# A two-helix minibinder against a gp53-like domain

A glycine sits in a short loop between two strands of the target, a gp53-like domain-containing protein from the Enterobacter cloacae complex. With no side chain, it leaves the loop's backbone open beside a sheet rich in hydrophobic residues. The starting binder, 63 residues long, laid two helices across this site. Nothing here was made or assayed: all structures and binding effects were computed.

Target sequence: MSYQGYGSNWVKTVGGLIIQKGSLGFGIGSNLSSATFPVAFASGAVVNLTWSDVTPGGATPETARSYGIVVGTQTRTGFQAWMSGNGGFNLSYIAVGY

Starting binder: MSFLEAFEMVLKHEKKEFKKEGISKKEAREIIEMAKDFLVKNLGFSKKTGDKMMEKFEKVFNQ

The two are predicted to dock like this:
Amino acid sequence: MSYQGYGSNWVKTVGGLIIQKGSLGFGIGSNLSSATFPVAFASGAVVNLTWSDVTPGGATPETARSYGIVVGTQTRTGFQAWMSGNGGFNLSYIAVGY
Amino acid sequence: MSFLEAFEMVLKHEKKEFKKEGISKKEAREIIEMAKDFLVKNLGFSKKTGDKMMEKFEKVFNQ
């Protein structure tokens, strides 16, 4: 095997590449949530967020929310995200960097 | 920035690190392919995304 290590949500290569996956939950009444990367980046990362539990059907559909990384909060170890509405949903992320 | 664009940028860094370590292009391909296989098998990446990752590898490492 040619890569340095891995876990349930990450891979790291001998060349320093790190790719990580995770999620952020927003509690009822909250617009803010924080993530800590399983493995710290040495330099930094690009983070992509996805709203992972869009609910288009049922008695209370939820299909329209805005979300993003809170400016100035991303570090080598994590970030804070904001999501509109009244909580109760999740974002997932993929982070890639070195 | 998309995942594939960010991955390509990180590959440019990896290429420099592999040169410093004396890792051949063939060895580098194996390293990156194993990471891609892990992502597809275990972290929910599609085969299509995995194939595009290896296209980015060839683009960066065929200078």
């Amino acid at each position: 095997m040619s890569y340095q290590g891995y876990g349930s949500n990450w891979v790291k290569t001998v060349g320093g590449l790190i790719i990580q996956k995770g999620s952020l939950g927003f509690g009822i009444g909250s617009n803010l949530s924080s993530a800590t990367f399983p493995v710290a980046f040495a330099s930094g990362a690009v983070v992509n967020l996805t709203w992972s539990d869009v609910t288009p059907g049922g008695a209370t559909p939820e299909t329209a929310r805005s979300y993003g990384i809170v400016v100035g909060t991303q570090t080598r170890t994590g970030f804070q995200a904001w999501m509109s509405g009244n909580g109760g949903f999740n974002l997932s992320y993929i982070a890639v960097g070195y | 920035m998309s995942f594939l664009e960010a991955f390509e940028m990180v590959l440019k860094h990896e290429k420099k690190e592999f040169k410093k370590e004396g890792i051949s292009k063939k060895e580098a391909r194996e390293i990156i392919e194993m990471a891609k296989d892990f992502l597809v098998k275990n972290l929910g990446f599609s085969k299509k995304t995995g194939d595009k990752m290896m296209e980015k590898f060839e683009k960066v490492f065929n200078q």

Each mutant was built on the running best and compared with it, beginning with the starting binder.

## The sheet and its edges

F38M, in the binder's second helix, weakened predicted binding. The phenylalanine had rested on target Tyr6 and Val11, whereas methionine kept only Tyr6. Binder Ala6 picked up target Val96, but in this setting the ring apparently covered the patch better.

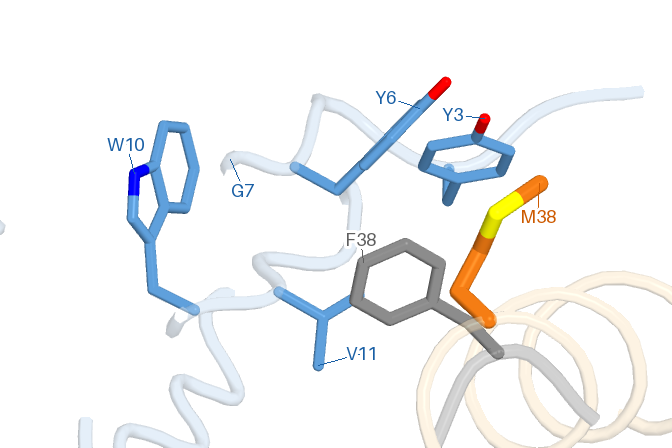
F38M near target Tyr6, Trp10 and Val11, with the old side chain gray, the new one orange and target residues blue. These views use one predicted model apiece and draw its polar contacts as dashes; only those that persist from model to model count as bonds in the text.

With I31R, in the same helix, the modelled interface deteriorated sharply. Isoleucine had lain against target Thr13 and Val14, and the mutant could not be placed reliably. A long, charged side chain probably suited that small, largely nonpolar surface poorly.

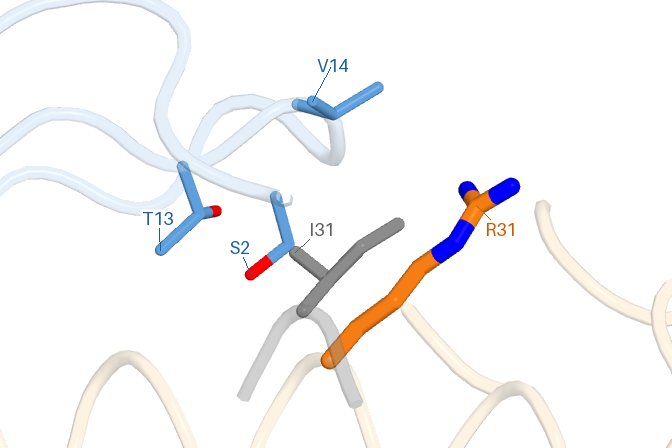
I31R beside target Thr13 and Val14.

F3R, early in the first helix, made the binder far less likely to bind, by the model. Phenylalanine had covered target Ile19, Ile94 and Val96; with arginine, no dependable arrangement emerged. Burying a charge among those aliphatic side chains would be costly.

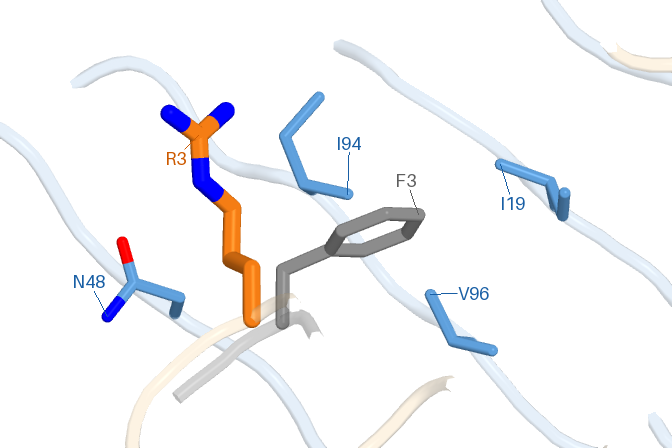
F3R with target Ile19, Ile94 and Val96.

Predicted affinity decreased steeply with E14A, further along that helix. The glutamate had hydrogen-bonded to target Thr13 and the backbone of Gly15, Gly16 and Leu17. Alanine made no lasting contact, and binder Phe7, Val10 and Leu39 also lost some packing. Removing the loop's partner with nothing in its place seemingly loosened the wider interface.

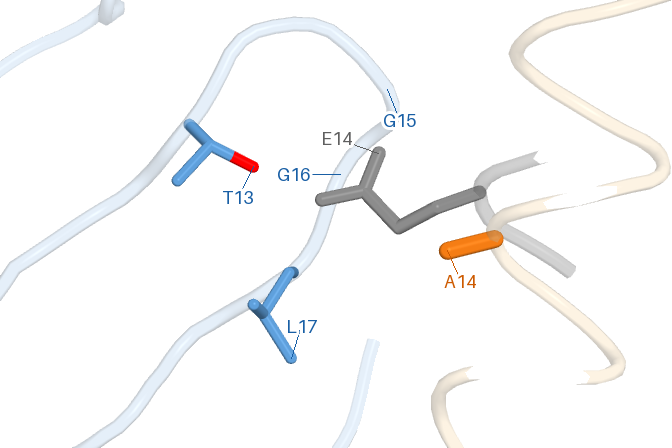
E14A at target Thr13, Gly15, Gly16 and Leu17.

Together, F3M and I31F underperformed badly in silico. They replaced the binder's ring over target Ile19, Ile94 and Val96 and its branched side chain against Thr13 and Val14. Both sites stayed hydrophobic, yet the docking became uncertain. Shape may have mattered, though neither mutation could be blamed individually.

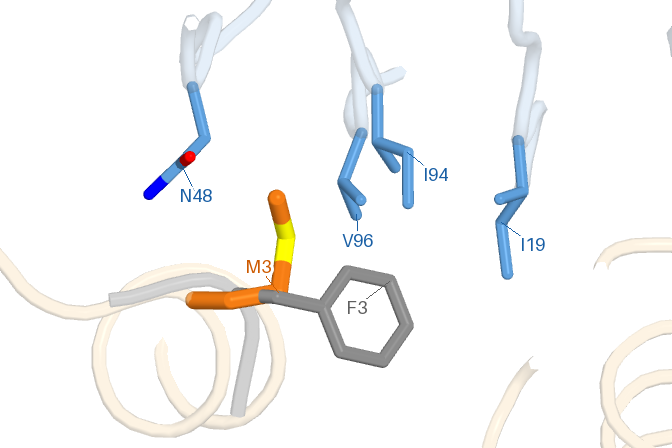
F3M with target Ile19, Ile94 and Val96.

H13L, in the first helix, left predicted binding much weaker. Histidine had leaned on target Tyr98, and the leucine mutant had no trustworthy position. A flat, polar ring may suit that tyrosine better than a branched hydrocarbon.

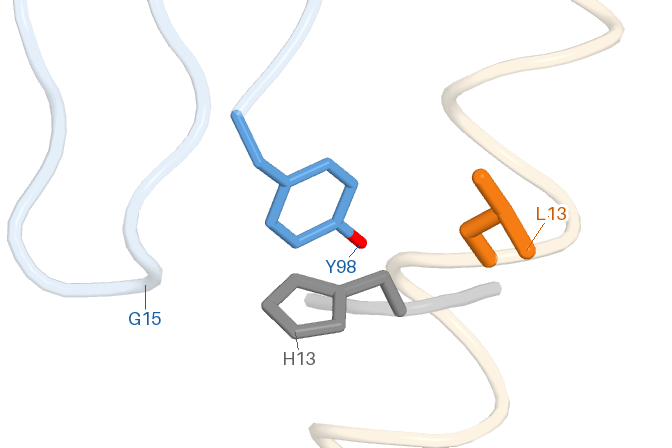
H13L near target Gly15 and Tyr98.

## The glycine loop and neighbouring strands

The pair E14N and E17H greatly decreased predicted affinity. Of the former glutamate's hydrogen bonds, binder Asn14 retained only that to the target Gly15 backbone, while His17 touched Gly15 as its predecessor had. Binder Met34 and Phe38 gained contacts near the target's N-terminus, and Leu39 lost Val11. Asparagine's shorter reach was a plausible cause, but the pair did not isolate it.

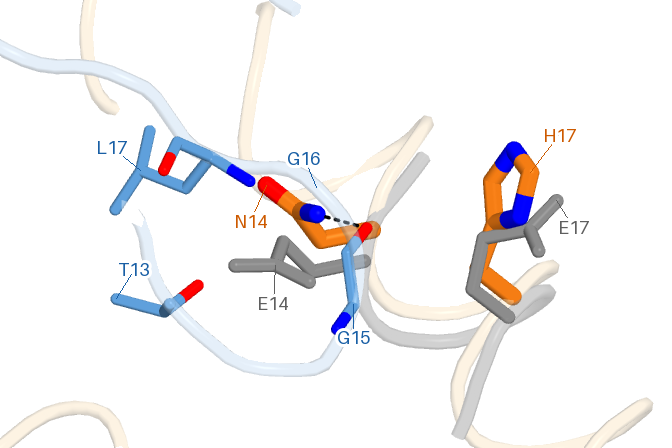
E14N and E17H around target Thr13, Gly15, Gly16 and Leu17.

Under E14Q, the modelled interface deteriorated. Glutamine held the backbone of target Gly15 and Leu17 but released Thr13 and Gly16, and binder Glu17 and Phe18 slipped off Gly15. A carboxylate accepts hydrogen bonds through both oxygens, so an amide of the same length was probably an incomplete substitute.

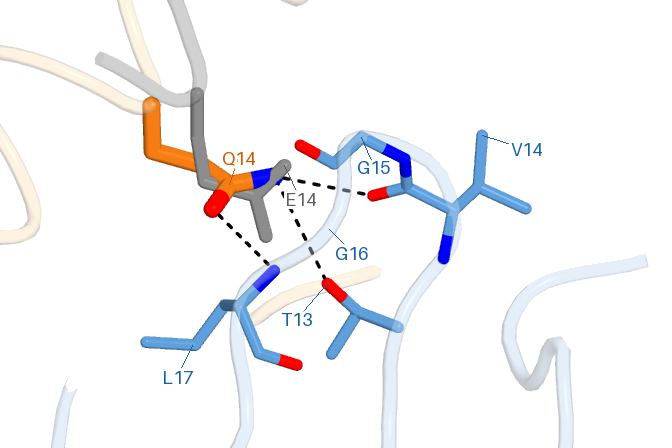
E14Q beside the target segment from Thr13 to Leu17.

E14R made binding much less likely, by the model. The glutamate's network gave way to a complex that could not be modelled with confidence. Arginine donates hydrogen bonds, presumably a mismatch for a loop offering its own backbone NH groups.

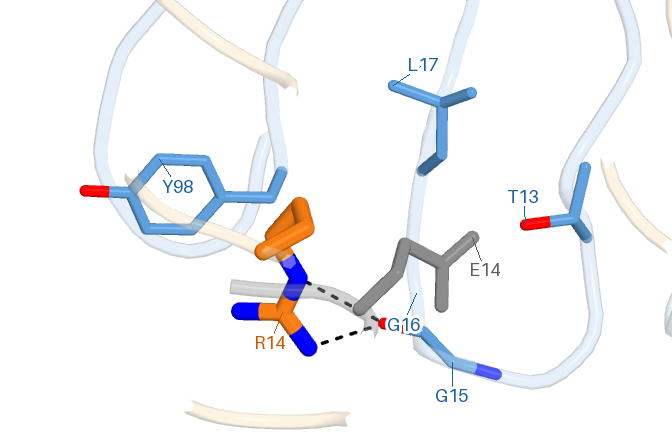
E14R with target Thr13, Gly15, Leu17 and Tyr98.

Predicted binding was far weaker with V10M, in the first helix. Methionine touched the same target residues as valine: Leu17, Val96, Gly97 and Tyr98. The contacts therefore did not explain the loss, although a longer side chain might have been cramped.

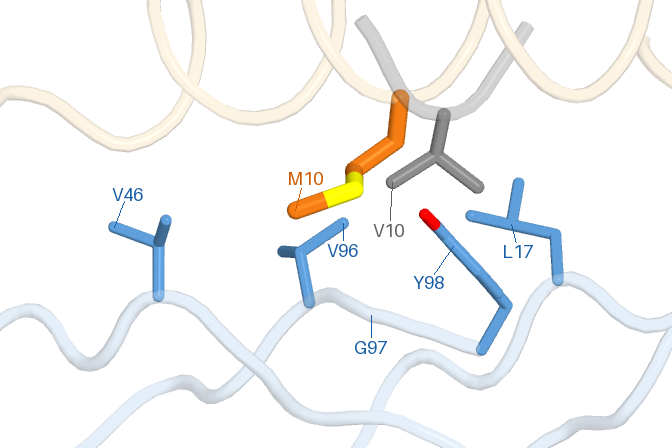
V10M against target Leu17, Val96, Gly97 and Tyr98.

A28G, in the second helix, outperformed the starting binder in silico and became the running best. Neither alanine nor glycine steadily touched the target, and glycine usually destabilizes helices, so the gain had no evident explanation.

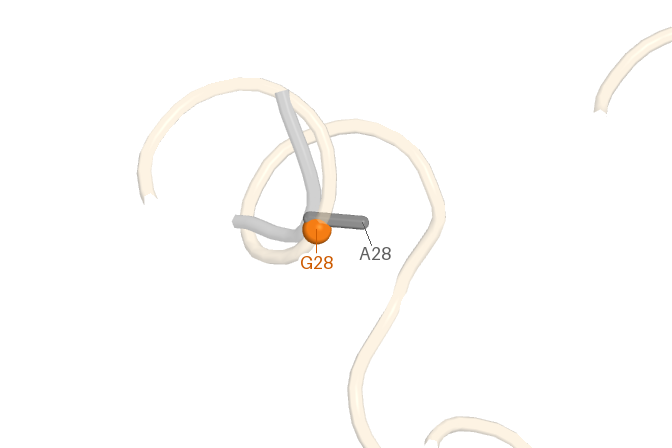
A28G, with no target residue close enough to be drawn.

A6L, in the first helix, sharply decreased predicted affinity. Alanine's methyl group had sat against target Val46, and with leucine the binder's placement became doubtful. There was probably too little room between helix and sheet.

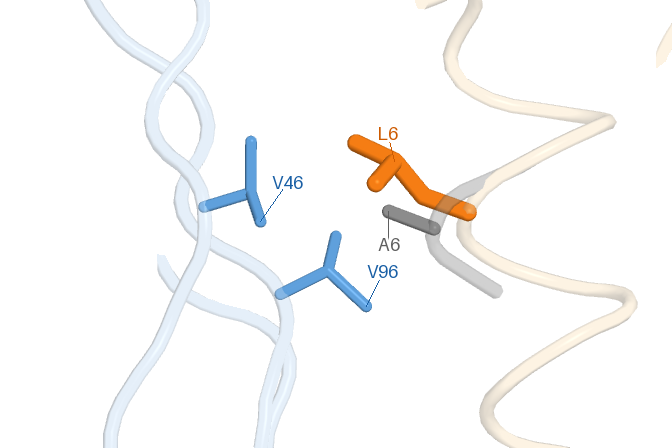
A6L beside target Val46 and Val96.

The modelled interface improved greatly with E21M, late in the first helix. Glutamate had made no persistent contact, whereas methionine reached target Val14 in the loop. A flexible, nonpolar side chain could plausibly shelter that valine as a carboxylate could not. This mutant became the running best.

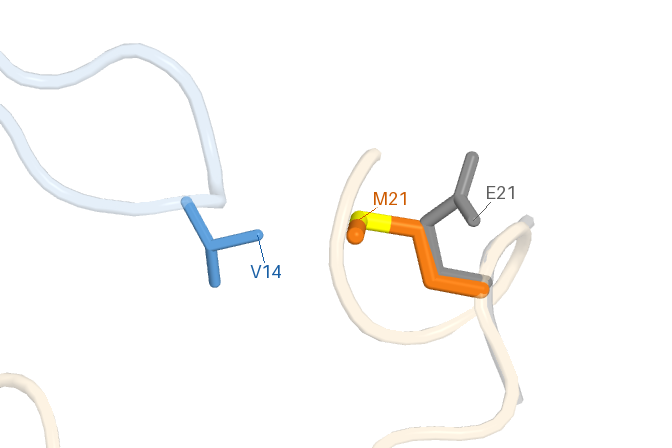
E21M next to target Val14.

Combining M1Y and I31F weakened predicted binding. At the binder's N-terminus, tyrosine preserved methionine's packing on target Val46 and its backbone hydrogen bond to Asn48. Binder Phe31 kept a backbone bond to target Gln4 but traded packing on Thr13 for Gln4 and Val14, while binder Phe38 lost Val11. The ring may have shifted the second helix, though the mutations' effects were not separated.

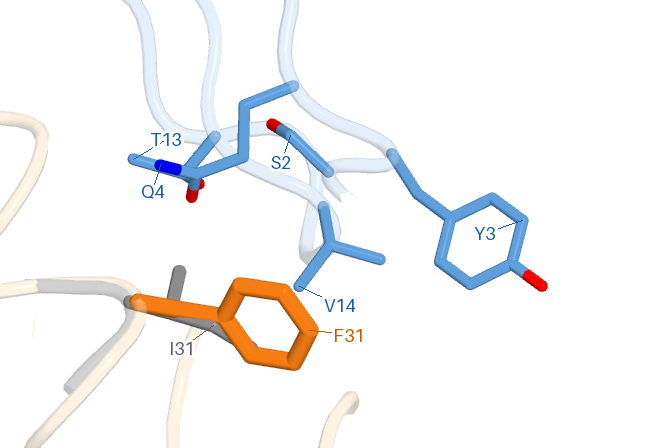
I31F among target Tyr3, Gln4, Thr13 and Val14.

E14L fell far short of the running best in silico. Leucine still touched target Gly15 and Leu17, but the hydrogen bonds to Thr13, Gly16 and Leu17 vanished, and binder Glu17 left Gly15. That modest nonpolar contact apparently could not repay the loss.

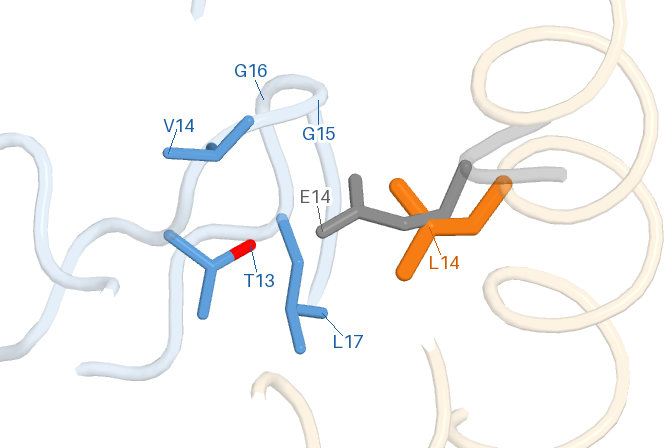
E14L along the target segment from Thr13 to Leu17.

## The Tyr6 patch and the adjoining loop

Predicted affinity increased with M34F and L39A, both in the second helix, and the pair was carried forward. Methionine had only grazed target Gln4 and Tyr6; phenylalanine settled on both and on Val11. Alanine gave up leucine's contacts with target Val11 and Ile19. Elsewhere, binder His13 hydrogen-bonded to the Gly15 backbone, Glu27 bonded to Tyr3 and Phe38 reached Trp10, while Phe7, Val10 and Leu43 each shed some contact. A larger side chain paired with a smaller one may have reseated the helix, but neither earned the credit alone.

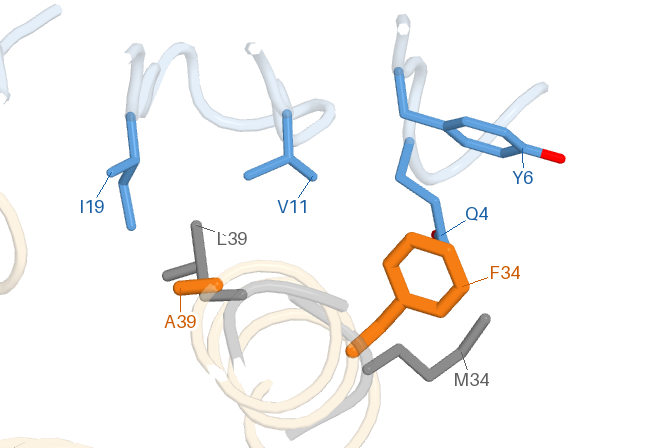
M34F and L39A with target Gln4, Tyr6, Val11 and Ile19.

E14F left predicted binding essentially unchanged, and glutamate was kept. The ring gave up glutamate's hydrogen bonds but spread across target Gly15, Gly16, Leu17 and Tyr98. Binder His13 gained a hydrogen bond to Tyr98, while Phe7 and Val10 lost Leu17. Broad aromatic packing seemingly compensated where leucine, in an earlier background, had not.

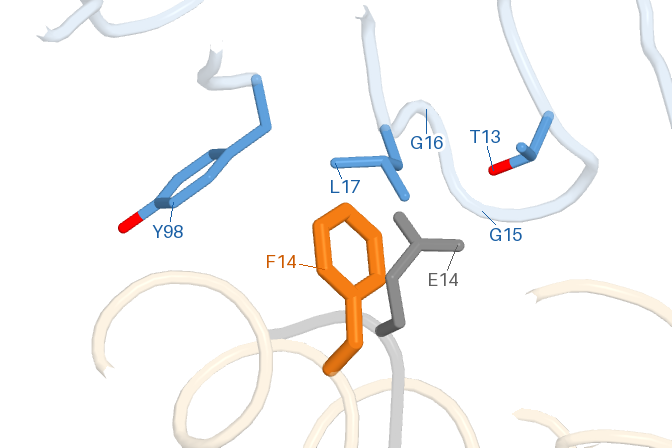
E14F over target Gly15, Gly16, Leu17 and Tyr98.

With I23V, in the loop between the binder's helices, predicted affinity held steady, and isoleucine stayed. It had only brushed target Tyr3 and Val14, so valine's lack of contact probably cost little.

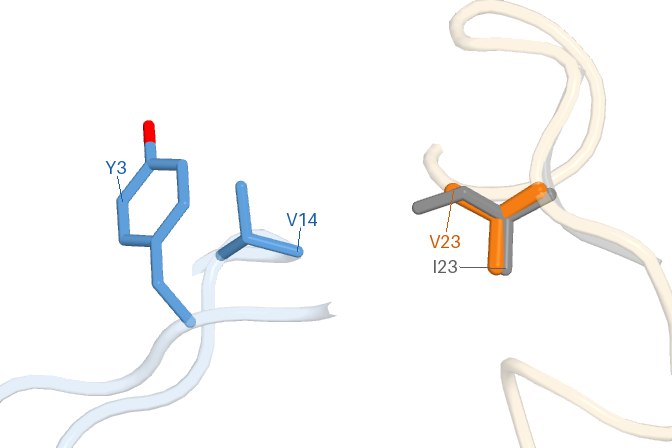
I23V near target Tyr3 and Val14.

F38M, tried again on the running best, performed about equally in silico and was not adopted. Methionine lost target Trp10 but this time kept both Tyr6 and Val11. Binder Phe7 regained Ile19, while the new hydrogen bonds from His13 and Glu27 disappeared. With binder Phe34 now covering the same patch, the ring at 38 may have mattered less.

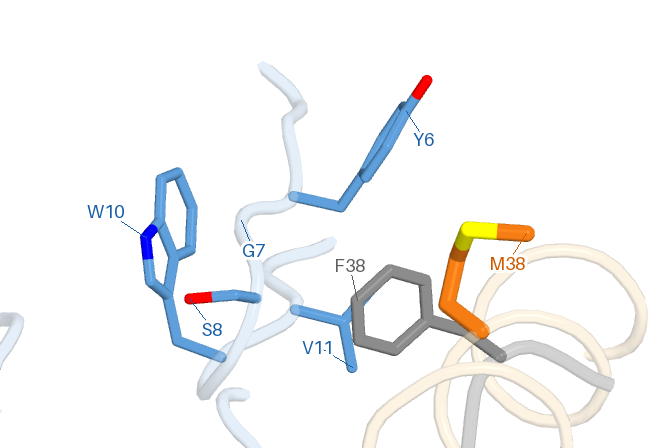
F38M with target Tyr6, Trp10 and Val11.

## What the site asks of a binder

The best design carried E21M, A28G, M34F and L39A. Its interface was confidently modelled, and its predicted binding was far stronger than the starting binder's.

Final binder: MSFLEAFEMVLKHEKKEFKKMGISKKEGREIIEFAKDFAVKNLGFSKKTGDKMMEKFEKVFNQ

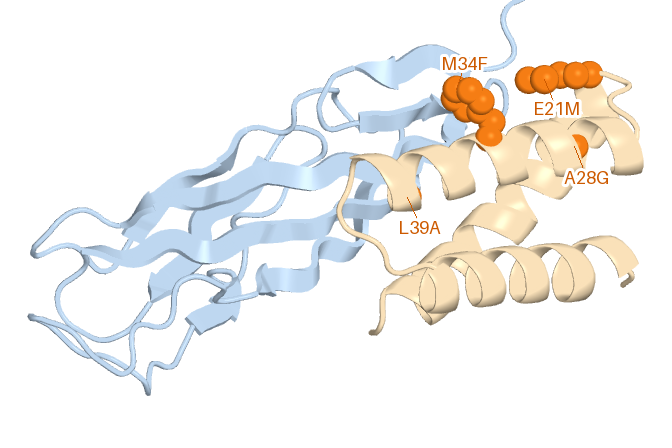
The final complex, with the target pale blue, the binder pale orange and side chains that differ from the start as orange spheres.

Along the first helix, the predictions favored closely fitted side chains: Phe3 over target Ile19, Ile94 and Val96, a small Ala6 against Val46, compact Val10 by Leu17 and Gly97, and His13 against Tyr98. At the target's glycine loop, they favored a carboxylate at binder position 14 to accept hydrogen bonds, with phenylalanine the only substitute that kept pace, and a nonpolar Met21 on target Val14.

On the second helix, they favored Ile31 by target Thr13, and Phe34 over Tyr6 and Val11 in combination with a small Ala39. Position 38 preferred phenylalanine initially but tolerated methionine in the final setting. Gly28 was favored for reasons the contacts did not reveal.

The predictions argued against arginine at binder positions 3, 14 or 31, extra bulk at 6 or 10, leucine at 13, and giving up the hydrogen bonds at 14 without broad packing to replace them.